An asparagine on a strand of large ribosomal subunit protein uL24, from Ruthia magnifica subsp. Calyptogena magnifica, marks this binding site: a small polar residue set between a leucine and two acidic neighbours. The binder is an antibody Fv. All structures and outcomes here are computed, and none has been tested experimentally.

Target sequence: MKKIKLNDEVIIITGKNKDSTGAVIKVLDSKVLVEGLNLAKKHVRSNPNAGVTGGITEIEVPLAVSNVAIYNSATKKADRVGIRTNKDGIKERFFKSNNEVIV

Starting design: VH: EVTLKESGPALVKPTQTLTLTCTFSGFSVSADTLIFGWIRQPPGKALEWLANIYPKNMKNYNPSLKNRLTISKDTSKNQVVLTMTNMDPVDTATYYCARVKVRSLAVWGQGTMVTVSS VL: DIQMTQSPSSLSASVGDRVTITCLASEDIFEYLAWYQQKPGKAPKLLIYAADNLQSGVPSRFSGSGSGTDYTLTISSLQPEDFATYYCQQGILLPWTFGGGTKVEIK

Predicted structure:
């Protein structure tokens, strides 16, 4: 079970984006994309030479997963992910600071 | 979960400027981290994305409307404001604000109908 | 702009039927595809995000699939409350664009 998943709220714990928060929009092997953070401008392919540029989109550049932590909105702090088995025998993630389930 | 409510005039005359306010509440994360968007829907027609506002006042606009739109967020008032200049009857639509998450519109306000006519 | 083509534009089905709605993007959208349900006079409601992720509180009879340019919303057993118009939306490239909608009518 991965500790950081799509749609998680995370906080950047090091680097130029430190203390910024956002939702995970992609999980790669050792990297994540976090919505609205670490942006670079990118042209998406469109009709060549027709004056239709497709569009300029600011695209998130991947961040190392070691540079992010789960964000606990109840404590408003970075937190750690625990994994436990619930009463139904299903593994679940929880915030280690307050034992609340990470949905 | 975030709750959103749009407010603004129901009737606007051509050439006037429309100002819409989205009031948000019920958020569990810092208001500064919330991402909002505006979408409109002409009667009986498909949805059209208008603008997003991101943390640190970063903004994206629909290019076809870029010179007419201004989006802002005032976290002290829990408001997102959309201004649209030079209104025309073709701009008649229901206008929605929404919370953006994972490049999707995760929570929508109820919408406010705006009619543009002389 | 990325064009989103939905099919069919409308359909009628009986309670219990399996319903499939398709959405074709004019170029790869890298699974940044959402599905919405809209009932008459109401705001849209998010059903599926990132192509195949069920939004919290949405019944499990709804599912999404697809990749690249081809995406599908499936309702495994249609219920009376599923009478609505369904829209897809791509979130990879500005402007974000929606499909034209699929109206689902219950017989």

Numbering runs sequentially along each chain rather than following an antibody scheme. Binder residues carry VH or VL, and residues without a chain label belong to the target. Each variant is compared with the baseline, the best design so far.

VL p.Tyr49Thr, compared with the starting baseline, is predicted to reduce affinity sharply. VL Tyr49 is a framework residue, yet it lies against Leu6 and Asn7 and hydrogen-bonds to the latter. With threonine, the binder cannot be placed reliably on the target. The shorter side chain plausibly fails to span the gap that the ring fills.

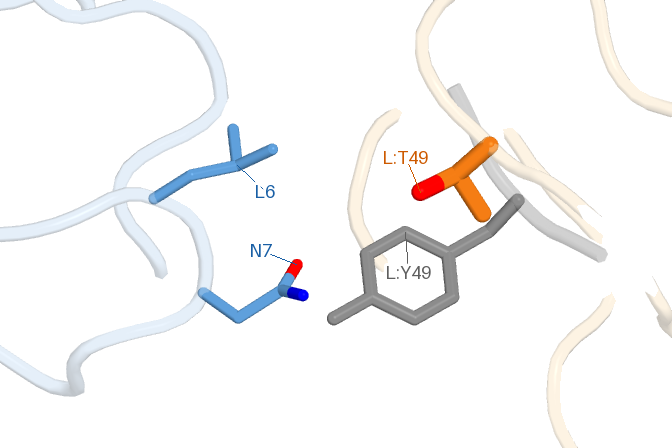
VL p.Tyr49Thr is shown with the old side chain in gray, the new one in orange, and target Leu6 and Asn7 in blue. These views use one predicted model apiece and draw its polar contacts as dashes; the text goes by what most predictions agree on, which may be fewer bonds.

Relative to the baseline, VL p.Tyr49His is expected to bind far worse. Histidine offers a ring and hydrogen-bonding atoms, but again no trustworthy pose emerges. Those features alone seem insufficient for Leu6 and Asn7, which may need tyrosine's greater reach and surface. The tyrosine stays.

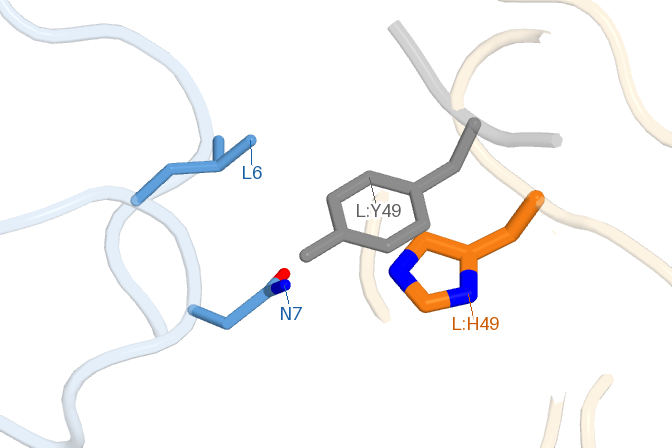
VL p.Tyr49His is shown beside target Leu6 and Asn7.

The VH p.Lys101Arg mutant is predicted to bind more avidly than the baseline. In CDR-H3, lysine hydrogen-bonds to the Asn7 backbone and rests on Ala23. Arginine keeps both contacts, adding a hydrogen bond to the Asn7 side chain and a salt bridge with Glu9, while VH Tyr54 settles against Gly36. The likely advantage is the broad guanidinium group, whose donors can serve several partners at once. This variant becomes the baseline.

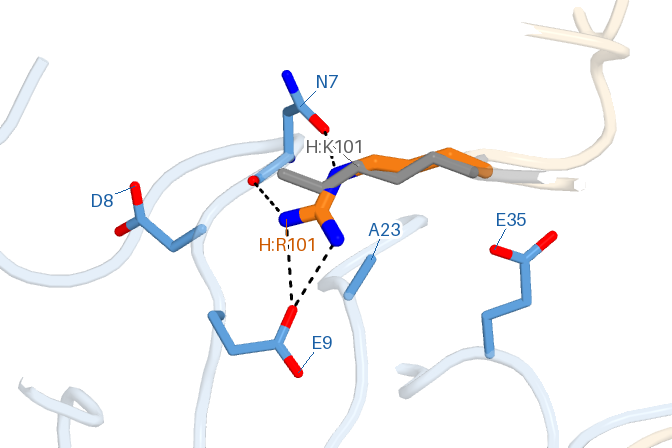
VH p.Lys101Arg is shown among target Asn7, Asp8, Glu9, Ala23 and Glu35.

With VH p.Val102Tyr and VL p.Trp96Arg, the variant's predicted grip is much looser than before. In CDR-H3, VH Val102 nestles against Leu6, Asn7 and Ile25. Tyrosine instead meets Ala23 and Ile25 and hydrogen-bonds to Asn7, keeping the backbone bond to Glu35. In CDR-L3, VL Arg96 forms a salt bridge with Glu58 where tryptophan has no stable contact. Meanwhile VH Arg101 pairs with Glu35 but loses both hydrogen bonds to Asn7. The bulky ring may disturb its neighbour, though the two replacements cannot be judged separately. Neither is kept.

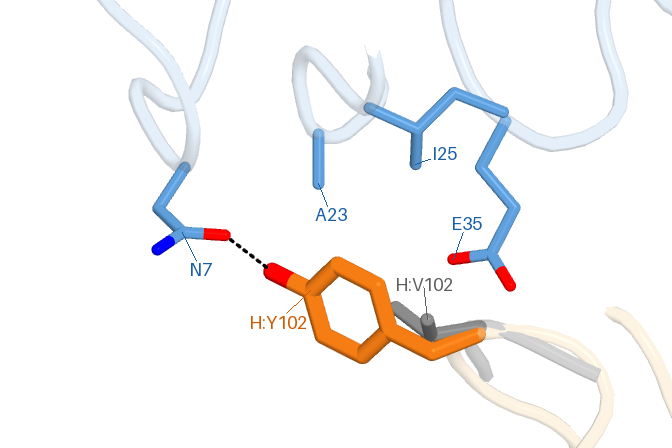
VH p.Val102Tyr is shown near target Asn7, Ala23, Ile25 and Glu35, with the old binder laid onto the new pose.

With VH p.Tyr54His and VH p.Asn60Tyr in place, the binder is expected to roughly match the baseline. Both lie in CDR-H2. Histidine only grazes Gly36, where VH Tyr54 sits closely, whereas VH Tyr60 turns a marginal contact with Glu58 into a hydrogen bond. VL Tyr49 also picks up contact with Leu6. Losses and gains may cancel, and the baseline stands.

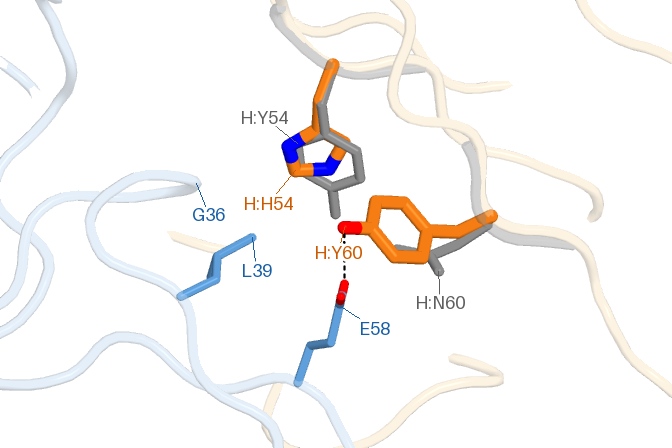
VH p.Asn60Tyr and VH p.Tyr54His are shown near target Gly36, Leu39 and Glu58, with the old binder superposed on the new pose.

VH p.Ser30Pro, compared with the baseline, is predicted to leave affinity about the same. This CDR-H1 serine makes no lasting contact, and proline merely brushes Thr21 and Tyr71. A position at the rim apparently tolerates a stiffer backbone without profiting from it, and serine remains.

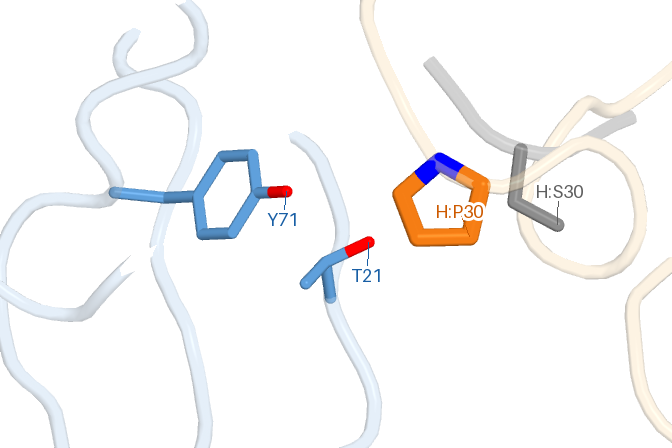
VH p.Ser30Pro is shown beside target Thr21 and Tyr71.

Relative to the baseline, the variant combining VH p.Tyr54Phe and VH p.Arg103Gln is predicted to bind more weakly. VH Arg103, in CDR-H3, leans on Ile25, makes a backbone hydrogen bond to Glu35 and forms a salt bridge with Glu60. Glutamine instead touches Ile59 and hydrogen-bonds to Glu60, while the ring at VH position 54 moves from Gly36 to Leu39. In the shifted pose, VH Arg99 and VH Arg101 pair with Glu35, but VH Arg101 loses Glu9 and the Asn7 backbone. Removing a positive charge may release an anchor, although neither replacement is tested alone. Both are dropped.

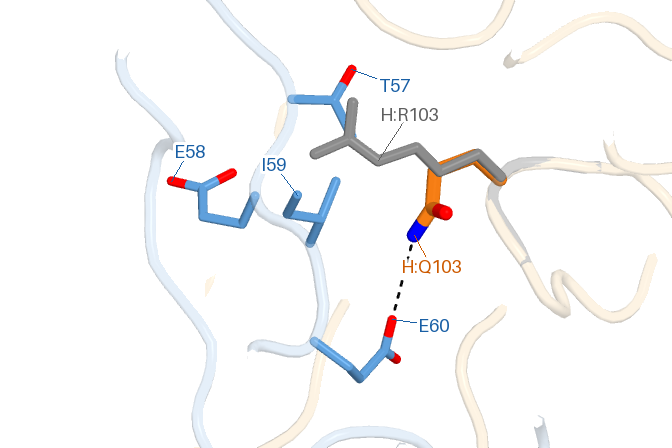
VH p.Arg103Gln is shown along target Thr57 to Glu60, with the old binder overlaid on the new pose.

The VH p.Met58Lys mutant is expected to bind about as well as the baseline does. In CDR-H2, methionine's hydrophobic contact with Leu39 gives way to a salt bridge from lysine to Glu58. This looks like an even trade, perhaps because water competes strongly for surface charges. The baseline is unchanged.

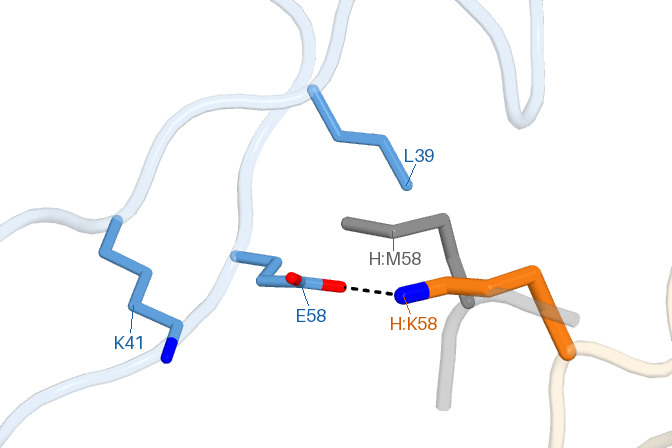
VH p.Met58Lys is shown with target Leu39, Lys41 and Glu58.

The VL p.Leu94Tyr variant's modelled grip is hardly tighter or looser than before. Leucine and tyrosine alike only skim Thr57 from CDR-L3. The larger side chain finds no new partner and is not adopted.

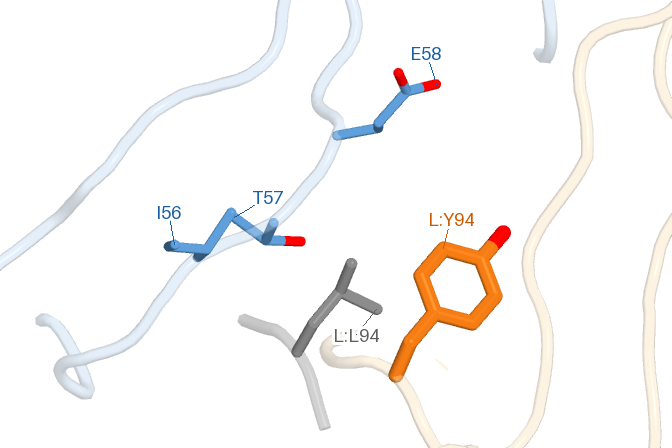
VL p.Leu94Tyr is shown beside target Ile56, Thr57 and Glu58.

With VH p.Met58Lys and VL p.Phe30Glu in place, the binder is predicted to outperform the baseline. In CDR-L1, phenylalanine has no persistent contact, but glutamate forms a salt bridge with Lys26. The pose shifts, leaving VH Lys58 only lightly against Leu39 and Glu58. Since the lysine alone makes little difference on this same baseline, the gain probably comes from VL Glu30, either by itself or in combination. Both replacements enter the baseline.

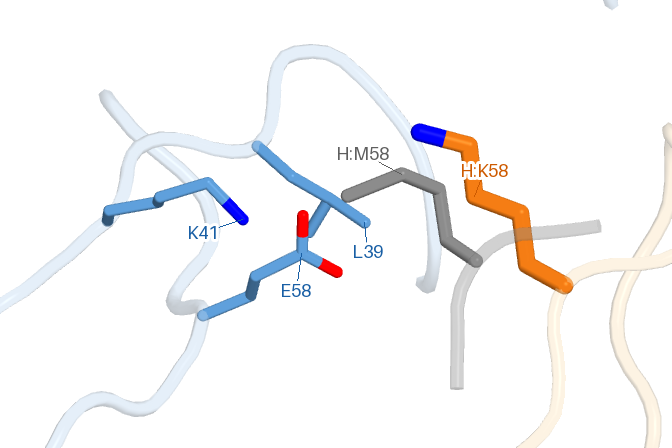
VH p.Met58Lys is shown near target Leu39, Lys41 and Glu58.

The pair VH p.Val102Leu and VL p.Ile92Val, compared with the baseline, is predicted to reduce affinity greatly. Leucine keeps valine's contacts with Leu6, Asn7, Ile25 and Glu35, and VL position 92, in CDR-L3, has no steady partner either way. The losses appear elsewhere: VL Tyr32 gives up its packing and hydrogen bond at Ile25, and VL Tyr49 no longer packs against Asn7. Leucine's extra bulk may crowd these tyrosines, though an indirect effect of VL Val92 cannot be excluded. The pair is discarded.

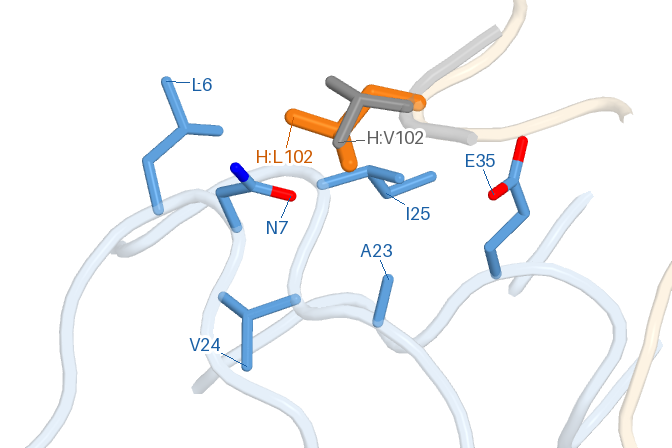
VH p.Val102Leu is shown among target Leu6, Asn7, Ala23, Val24, Ile25 and Glu35.

Relative to the baseline, VH p.Arg101Tyr is expected to bind far worse. Arginine ties together Asn7, Glu9 and Ala23, whereas the tyrosine variant yields no dependable pose to inspect. Taken with the lysine comparison, this suggests a need for a flexible, positive side chain, ideally one with several donor groups. Arginine stays.

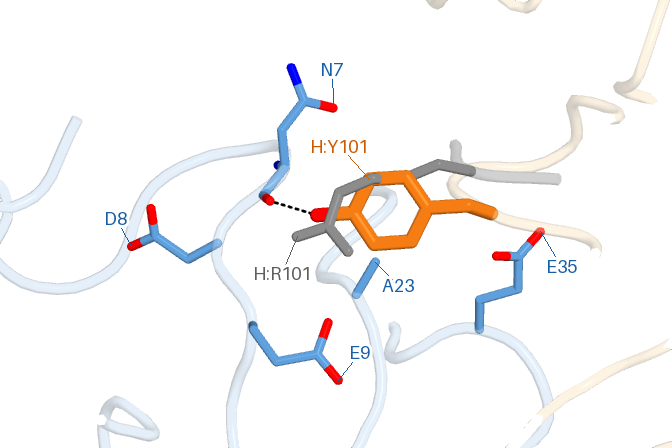
VH p.Arg101Tyr is shown among target Asn7, Asp8, Glu9, Ala23 and Glu35.

The VL p.Tyr49Thr mutant, now made on the current baseline, is predicted to bind less avidly than that baseline. Threonine holds neither Leu6 nor Asn7, and VL Tyr32 loses its hydrogen bond to the Ile25 backbone. The penalty is milder than in the starting design, perhaps because the added salt bridges help hold the pose, but tyrosine is still retained.

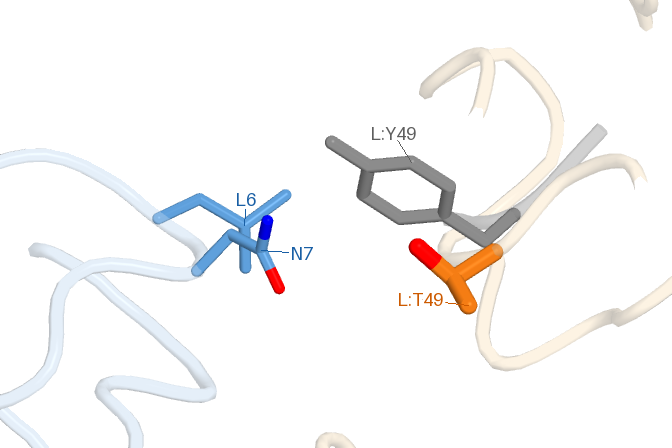
VL p.Tyr49Thr is shown next to target Leu6 and Asn7.

With VH p.Thr33Ser and VL p.Leu94Pro, the variant's computed grip is tighter than before. In CDR-H1, threonine scarcely reaches Thr21, whereas serine hydrogen-bonds to it. VL Pro94 just brushes Thr57, where leucine has no stable contact in this baseline. Further off, VH Pro55 closes onto Gly36 and Leu37, and VH Asn60 hydrogen-bonds to Thr57. A smaller side chain or a stiffer loop may let CDR-H2 sit closer, but the credit cannot be divided. Both are carried forward.

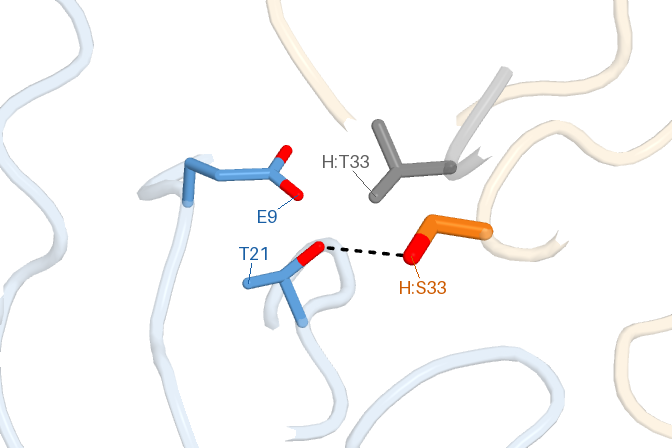
VH p.Thr33Ser is shown beside target Glu9 and Thr21.

With VH p.Ser28Gly and VL p.Glu30Ile in place, the binder is expected to underperform the baseline. In CDR-H1, serine and glycine both only graze Ser73. Isoleucine, however, exchanges the salt bridge to Lys26 for a faint contact. That lost charge pair is the likelier cause, consistent with the earlier gain, although glycine could also loosen its loop. Neither is kept.

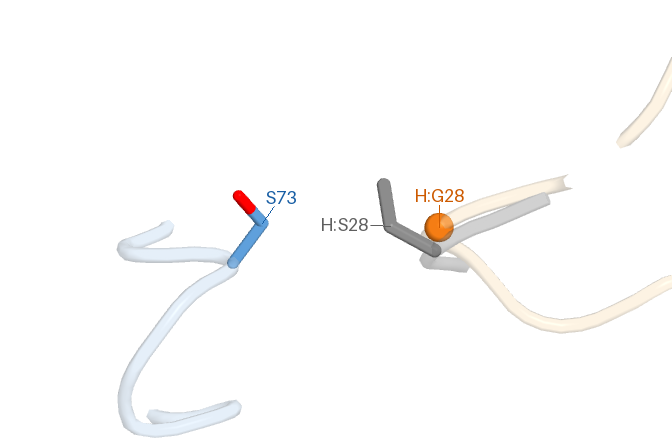
VH p.Ser28Gly is shown beside target Ser73.

The best design overall carries VH p.Thr33Ser, VH p.Met58Lys, VH p.Lys101Arg, VL p.Phe30Glu and VL p.Leu94Pro. It is predicted to bind far better than the starting design, and its interface is modelled with confidence.

Final design: VH: EVTLKESGPALVKPTQTLTLTCTFSGFSVSADSLIFGWIRQPPGKALEWLANIYPKNKKNYNPSLKNRLTISKDTSKNQVVLTMTNMDPVDTATYYCARVRVRSLAVWGQGTMVTVSS VL: DIQMTQSPSSLSASVGDRVTITCLASEDIEEYLAWYQQKPGKAPKLLIYAADNLQSGVPSRFSGSGSGTDYTLTISSLQPEDFATYYCQQGILPPWTFGGGTKVEIK

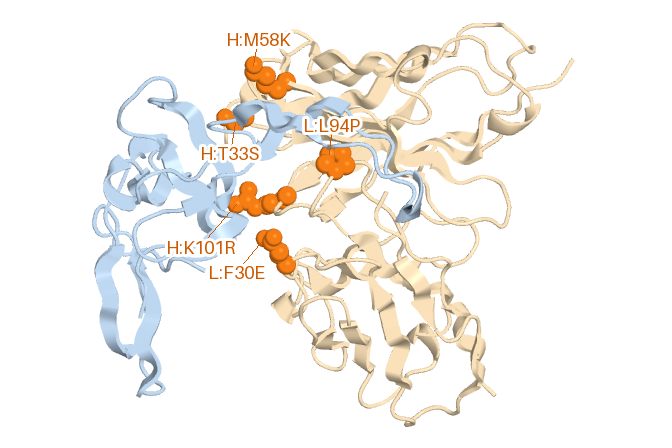
The final complex shows the target in pale blue and the binder in pale orange, with side chains that differ from the start as orange spheres.

Against this target, the predictions favor an interface centred on CDR-H3, with a compact hydrophobic residue between two arginines. VH Arg101 engages Asn7 and Glu9, VH Val102 fits against Leu6, Asn7 and Ile25, and VH Arg103 reaches Glu60, with the last two also bonding to Glu35 through the backbone. Two tyrosines flank them, VL Tyr49 at Asn7 and VL Tyr32 at Ile25. Around this core, the favored features are an acidic VL position 30 facing Lys26, and the small hydroxyl of VH Ser33 at Thr21 together with VL Pro94.

VH positions 30 and 58 appear more tolerant. The predictions argue against shortening VL Tyr49 or putting tyrosine at VH position 101 and, on the less direct evidence of paired replacements, against enlarging VH Val102 or neutralizing VH Arg103 or VL Glu30. A new salt bridge seems a poor bargain when it comes with the loss of hydrogen bonds to Asn7.